Substitutions in a nanobody modelled against F0F1 ATP synthase subunit epsilon

The target is bacterial F0F1 ATP synthase subunit epsilon: MSHAKAANLHLTFSTPAGSVFDDRVEAVFCKALDGHMALYKGHAPLLSVLSKGLLRLMLPGKDEPVIYETHEGILSVRPHKVKIFSTHAVLFDEDTVTDPHPSTYVW

The starting binder is a nanobody, numbered sequentially along its chain: QVQLQESGGGLVQPGGSLRLSCAASGRTISKDDASWFRQAPGKEREFVATAFPSGGLAFYADSVQGRFTVSRDNAKNTVYLQMNSLKPEDTAVYYCAIDVDDDDGEYYQYWGQGTQVTVSS

The two are predicted to dock like this:
């Protein structure tokens, strides 16, 4: 199932060192000044403080999110474009293990 | 219909200053994020700074932090880039850009033609 046209939301994510992400997304999940937010196409304009935390990006045609750890920053939201600026961006250590430890975790 | 016109570039000695202007026509840009980018020969385009609509709020690349300042004059529909303590590494064509969010389900990015800044002794 193609999500590209239905998820016509663009995200740019930058740090002072440069661009971190610049592509289409289906949704952006982040923590802003007022709490956790889910941003989809069509969100009303908003300029807010990005809080330190996890930034989750839901990509078209992908089952797993791309996740970054971020510091404080600026969140600029428009109906079809989200811009995120943060002083720090580290790709969150994705779980690359698909063989769970049965005795430790619920699967 | 939206047009951006940069001006203010030129030749300047290291340590000097220049102020770039980006004048917009065909759209009032007071509510838009306005960005400056630069491109030196043989290099990829580089983000420099963004001026947000909220008074004084801006974001800068590391390479220019503390030396460059963005500002707006909404009465003139113009965004400025004040460049101080210029270095040879700042030599580039500088572009302003805005993102216009279209109700038709897309956004458009408009760019000026660029203005050359050359920092050389």
């Amino acid at each position: 199932m193609s999500h590209a046209k239905a998820a016509n939301l663009h995200l740019t994510f930058s740090t002072p060192a440069g661009s971190v992400f610049d592509d289409r997304v289906e949704a952006v999940f982040c923590k802003a000044l007022d709490g956790h937010m889910a941003l989809y196409k069509g969100h009303a304009p908003l300029l807010s403080v990005l809080s330190k935390g996890l930034l989750r990006l839901m990509l078209p045609g992908k089952d797993e999110p791309v996740i970054y750890e971020t510091h404080e920053g600026i969140l600029s939201v428009r109906p079809h474009k989200v811009k995120i600026f943060s002083t720090h961006a580290v790709l969150f250590d994705e779980d690359t293990v698909t063989d769970p430890h049965p005795s430790t975790y619920v699967w | 219909q939206v047009q951006l016109q940069e001006s203010g570039g030129g030749l300047v000695q290291p340590g000097g200053s220049l102020r770039l202007s980006c004048a917009a026509s065909g759209r009032t840009i007071s509510k838009d994020d306005a960005s400056w980018f630069r491109q030196a020969p043989g290099k990829e385009r580089e983000f420099v700074a963004t001026a947000f609509p909220s008074g004084g709020l801006a974001f800068y690349a590391d390479s220019v932090q503390g030396r460059f300042t963005v500002s707006r004059d909404n009465a003139k529909n113009t965004v400025y880039l004040q460049m101080n303590s210029l270095k040879p590494e700042d030599t580039a064509v500088y572009y302003c850009a805005i993102d216009v969010d279209d109700d038709d389900g897309e956004y458009y990015q408009y760019w000026g033609q660029g203005t050359q800044v050359t920092v050389s002794s």

The structures here are computed, and every effect on binding is a prediction drawn from them rather than a measurement.

Lys31 to Thr, in the binder's CDR1, is predicted to make binding stronger. Both residues form a backbone hydrogen bond with target Arg78, and binder Asp33 loses its packing against target Lys83, so the contacts do not explain the gain. Removing a positive charge near basic target residues may help. This mutant becomes the parent, the design on which further substitutions are made.

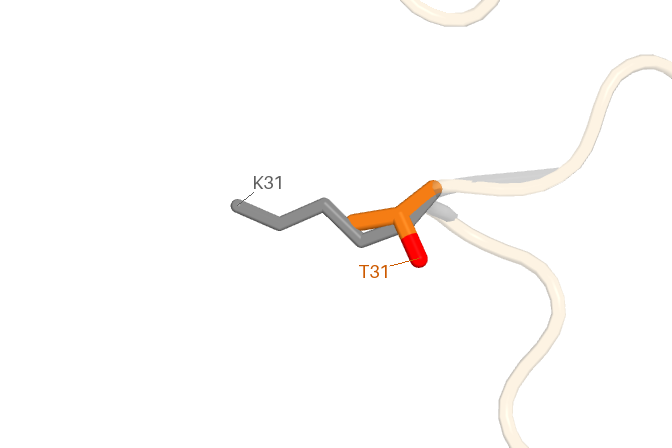
Lys31 to Thr, with the old side chain in gray and the new in orange; target residues, blue in these close-ups, are too distant to be drawn here. The close-ups each come from a single predicted structure, whose polar contacts are dashed; the discussion ignores those that don't recur across predictions.

Versus the parent, the Ala58 to Leu mutant is expected to be much the weaker binder. Ala58, in CDR2, only grazes target Ile74, yet the mutant cannot be placed reliably on the target. Leucine may disturb its interface neighbors, binder Leu57 and Phe59.

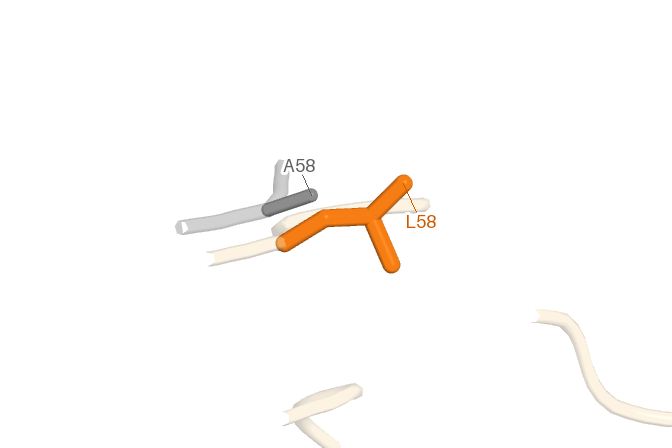
Ala58 to Leu, with no target residue near enough to draw.

Predicted affinity with Thr31 to Gly, Asp33 to Trp and Gly105 to Ile: a steep decline from the parent. No dependable pose emerges. Asp33 hydrogen-bonds to target Ser76 and forms salt bridges with target Arg78 and Lys83, charge pairing that tryptophan cannot supply. That loss is a plausible cause, though the other substitutions may contribute.

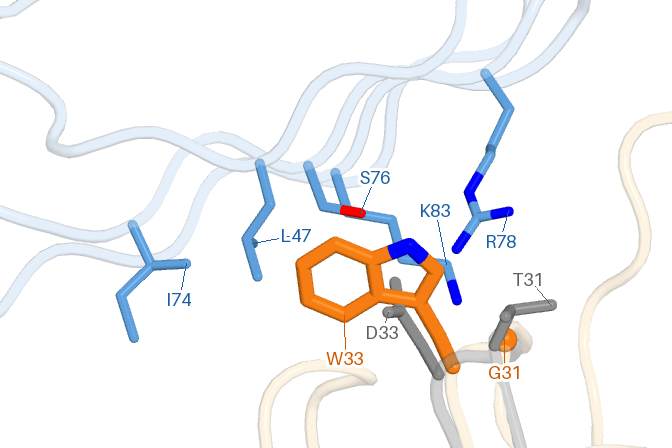
Asp33 to Trp and Thr31 to Gly, overlaid on the parent's pose, with target Leu47, Ile74, Ser76, Arg78 and Lys83.

With Ser54 to Ile, Asp99 to Gly and Gly105 to Ser applied, predicted binding is greatly reduced. The nanobody adopts another pose, with Ser105 against target Asp22 and neither Ile54 nor Gly99 in lasting contact. In the parent, Ser54 and Gly105 are peripheral, whereas Asp99 in CDR3 forms salt bridges with target Lys81 and Lys83, so it may be the missing anchor.

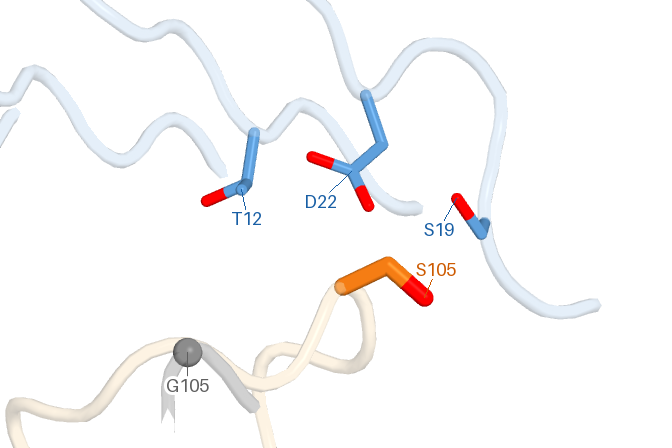
Gly105 to Ser, with the parent overlaid on the new pose, and target Thr12, Ser19 and Asp22.

Introducing Pro53 to His, Asp99 to Asn and Gly105 to Asp gives a large decline in predicted binding. The mutant's placement is uncertain. Pro53 only brushes target Leu47 and Arg78. Asparagine keeps the shape of Asp99 without its charge, which again suggests that the target lysines need an acidic partner, although the substitutions cannot be separated.

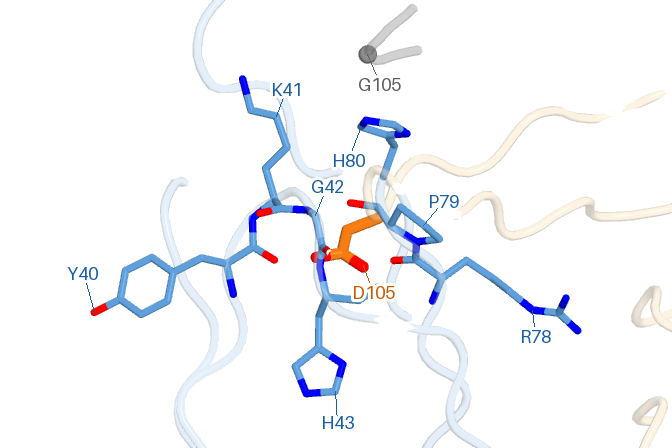
Gly105 to Asp, overlaid on the parent's pose, with target Tyr40 through His43 and Arg78 through His80.

Together, Asp33 to Gln, Asp101 to Trp and Glu106 to Asp are predicted to make binding far weaker. No convincing complex forms. Glutamine cannot reproduce the salt bridges of Asp33, and tryptophan replaces a small residue that rests on target Pro79 and hydrogen-bonds to target His80. Shortening Glu106 may also strain its salt bridge with target Lys5.

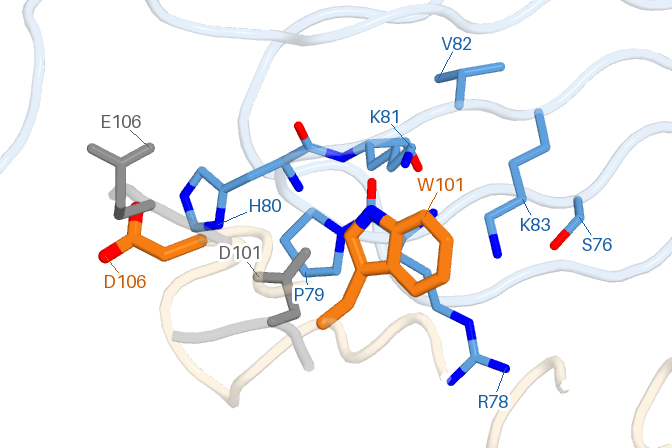
Asp101 to Trp and Glu106 to Asp, overlaid on the parent's pose, with target Ser76 and Arg78 through Lys83.

Versus the parent, the mutant combining Asp33 to Pro, Leu57 to Val and Asp102 to Tyr is expected to bind far more weakly. Its pose is unresolved. Proline removes the charge at binder position 33 and constrains the backbone, while valine has less reach than Leu57, which lies against target Leu47 and Ile74. Either could matter more than replacing Asp102, which merely skims target His80.

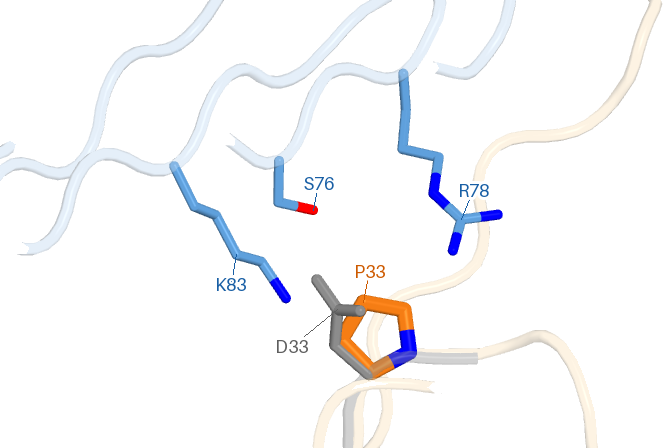
Asp33 to Pro, overlaid on the parent's pose, with target Ser76, Arg78 and Lys83.

Predicted affinity with Ala34 to Met, Phe59 to Trp and Asp103 to Pro: an improvement over the parent. Trp59 keeps the phenylalanine's contacts with target Pro16, Ile74, Phe85 and Ser86, and trades target Thr15 for Thr87. Binder Asp99 loses some packing on target Lys83. A broader ring may suit this largely hydrophobic patch, but Met34 and Pro103, though without persistent target contacts, could help by shaping the binder. All three are carried forward.

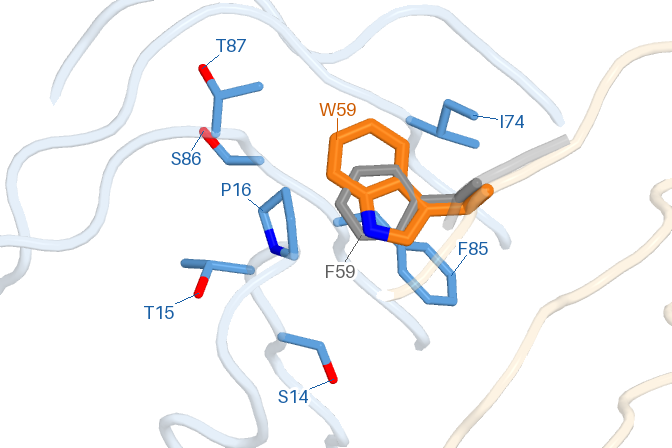
Phe59 to Trp, with target Ser14, Thr15, Pro16, Ile74, Phe85, Ser86 and Thr87.

With Asp101 to Arg applied, predicted binding is sharply reduced. The mutant finds no reliable pose. Aspartate fits against target Pro79 and hydrogen-bonds to both the backbone and side chain of target His80. Arginine is probably too long for this turn, and brings positive charge close to target Arg78 and Lys81.

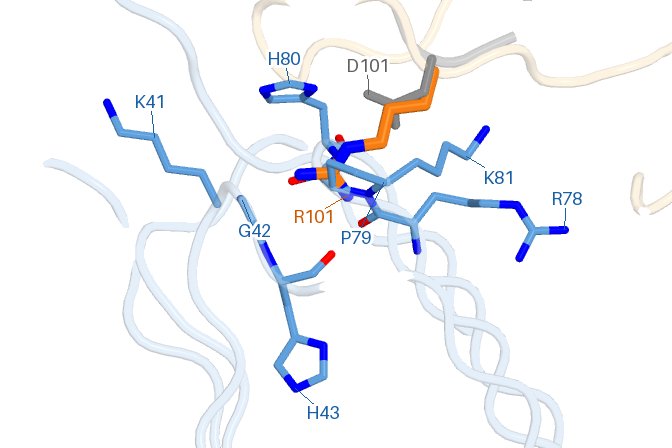
Asp101 to Arg, overlaid on the parent's pose, with target Lys41 through His43 and Arg78 through Lys81.

Introducing Leu57 to Gln, Tyr107 to His and Tyr108 to Arg gives a large drop in predicted binding. The complex is poorly defined. Glutamine puts a polar group where leucine meets target Leu47 and Ile74, a likely penalty. Tyr107 lies against target His10 and Lys81, and Tyr108 has no lasting target contact; their share of the loss is unknown.

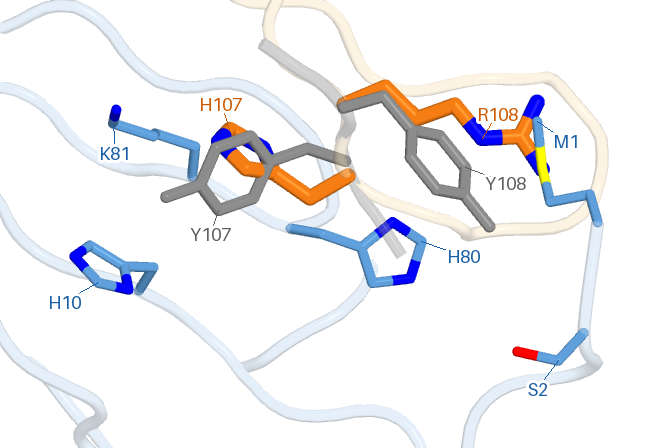
Tyr107 to His and Tyr108 to Arg, overlaid on the parent's pose, with target Met1, Ser2, His10, His80 and Lys81.

Asp101 to Glu is predicted to make binding weaker. Glutamate keeps the hydrogen bonds to target His80 and adds one to the backbone of target Lys81, but leaves target Pro79, while binder Asp99 loses its packing on Lys81. The retained charge may preserve the pose, with the extra methylene spoiling the close fit.

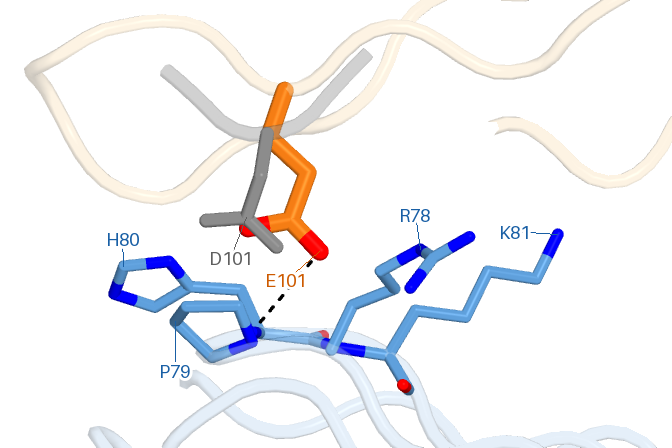
Asp101 to Glu, with target Arg78, Pro79, His80 and Lys81.

Versus the parent, the Asp33 to His mutant is expected to be a far weaker binder. It cannot be positioned with confidence. Here the substitution stands alone: a bulkier, mostly neutral ring replaces the carboxylate that engages target Ser76, Arg78 and Lys83. With the tryptophan, glutamine and proline mutants, this suggests a need for a small acidic residue.

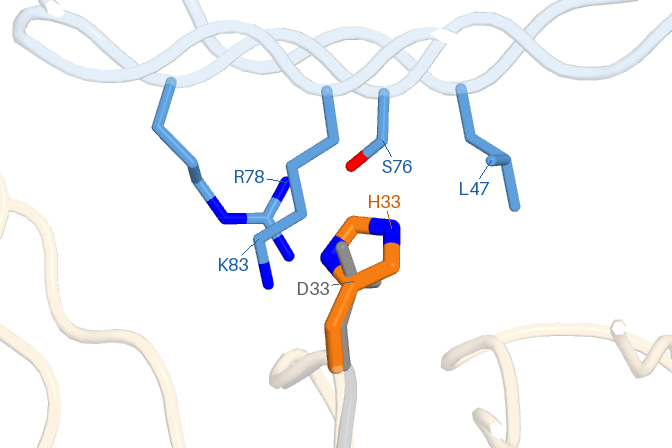
Asp33 to His, overlaid on the parent's pose, with target Leu47, Ser76, Arg78 and Lys83.

Predicted affinity with Phe52 to Leu: a large decline from the parent. No trustworthy pose remains. Phe52, in CDR2, spans target Leu47, Ile74, Ser76 and Phe85. Leucine is also hydrophobic, so the size and flat face of the ring appear to matter.

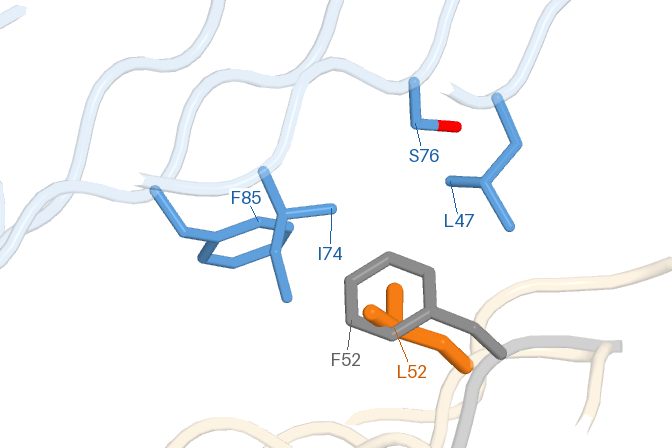
Phe52 to Leu, with target Leu47, Ile74, Ser76 and Phe85.

With Thr50 to Phe, Asp101 to Asn and Tyr108 to Val applied, predicted binding is greatly reduced. Docking is again uncertain. Thr50 sits at the edge of target Phe85, where a ring could crowd the interface, and Asn101 lacks the charge that may strengthen the bonds to target His80. Tyr108 makes no stable target contact. No single cause can be assigned.

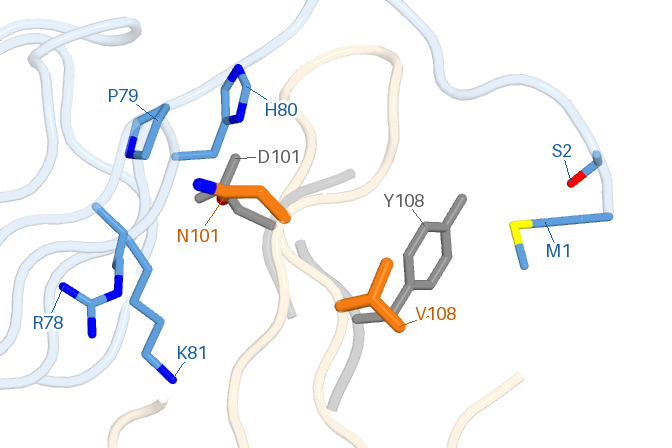
Asp101 to Asn and Tyr108 to Val, overlaid on the parent's pose, with target Met1, Ser2 and Arg78 through Lys81.

Introducing Glu106 to Gln gives essentially no shift in predicted binding. Both side chains only graze target His80, so this CDR3 charge seems dispensable in the current parent, which is kept unchanged.

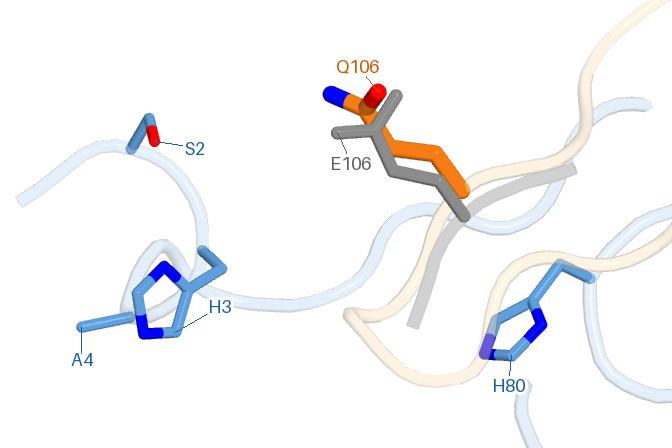
Glu106 to Gln, with target Ser2, His3, Ala4 and His80.

Together, Glu106 to Gln, Tyr107 to Gly and Tyr108 to Trp are predicted to make binding stronger. Gly107 gives up most of the tyrosine's contact with target His10 and Lys81, Gln106 lightly touches target His10 and Arg24, and Trp108 has no lasting target contact. However, binder Asp104 and Gly105 gain backbone hydrogen bonds with target Arg24 and His10, respectively, and binder Asp33 again rests against target Lys83. Because Gln106 alone was neutral, the gain probably involves position 107 or 108, perhaps by letting CDR3 settle closer. This mutant becomes the parent.

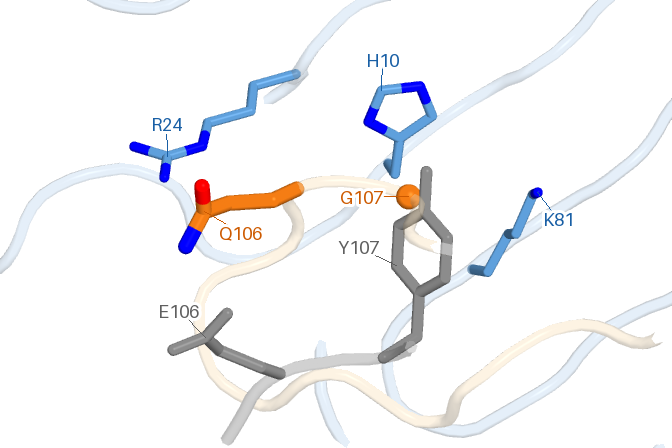
Tyr107 to Gly and Glu106 to Gln, with the previous parent overlaid on the new pose, and target His10, Arg24 and Lys81.

Versus the parent, the Asp104 to Arg mutant is expected to be the weaker binder. The backbone hydrogen bond with target Arg24 disappears, as does that between binder Gly105 and target His10, although binder Asp101 gains contact with target Arg78. Repulsion between Arg104 and Arg24 may push the loop away.

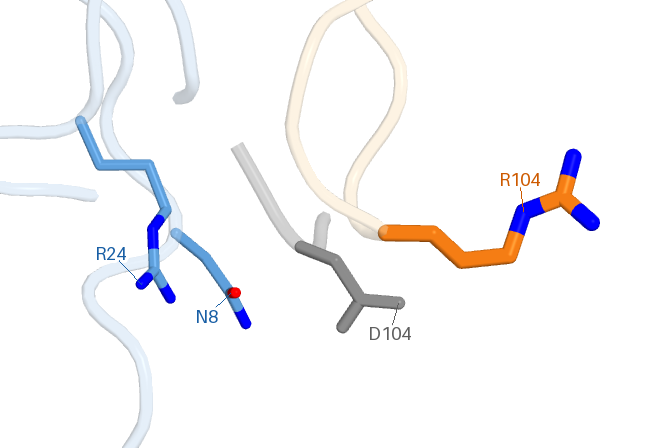
Asp104 to Arg, with target Asn8 and Arg24.

Predicted affinity with Gly107 to Gln: a decline from the parent. Glutamine touches target His10 and Lys81 as lightly as glycine does, but binder Asp104 and Gly105 lose their backbone hydrogen bonds. These were also absent with Tyr107, suggesting that glycine allows the loop shape they need.

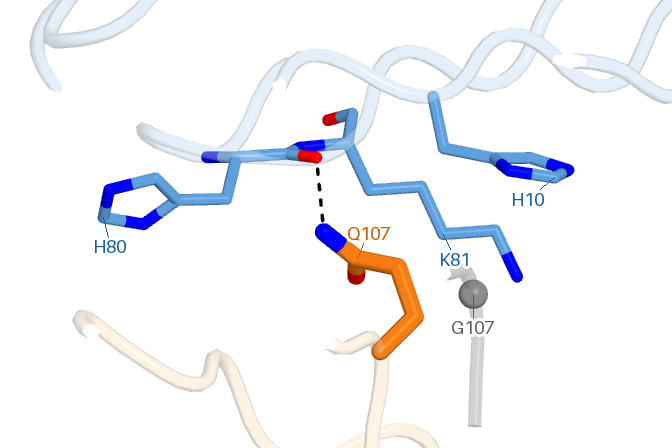
Gly107 to Gln, with target His10, His80 and Lys81.

The best design carries Thr31, Met34, Trp59, Pro103, Gln106, Gly107 and Trp108. It has a confidently modelled interface and is predicted to bind far better than the starting nanobody: QVQLQESGGGLVQPGGSLRLSCAASGRTISTDDMSWFRQAPGKEREFVATAFPSGGLAWYADSVQGRFTVSRDNAKNTVYLQMNSLKPEDTAVYYCAIDVDDPDGQGWQYWGQGTQVTVSS

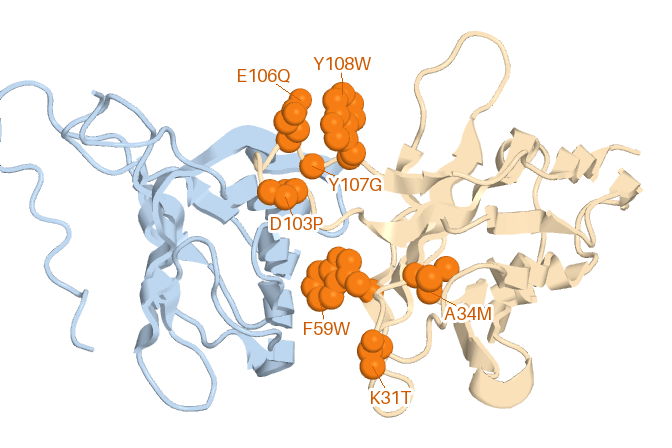
The final complex, with the target in pale blue, the binder in pale orange and side chains that differ from the start as orange spheres.

For this target, the predictions favor short acidic side chains facing its basic surface: binder Asp33 at target Ser76, Arg78 and Lys83, binder Asp101 at target Pro79 and His80, and, on evidence from combined substitutions, binder Asp99 at target Lys81 and Lys83. The patch around target Leu47, Ile74 and Phe85 appears to want an aromatic ring at binder position 52, supported by Leu57 and a large aromatic at 59. In CDR3, the models favor Asp104 and Gly107, which accompany backbone bonds to target Arg24 and His10. They disfavor positive charge at binder positions 101 and 104, lengthening Asp101, replacing Asp33 or Phe52, and enlarging Ala58 or Gly107.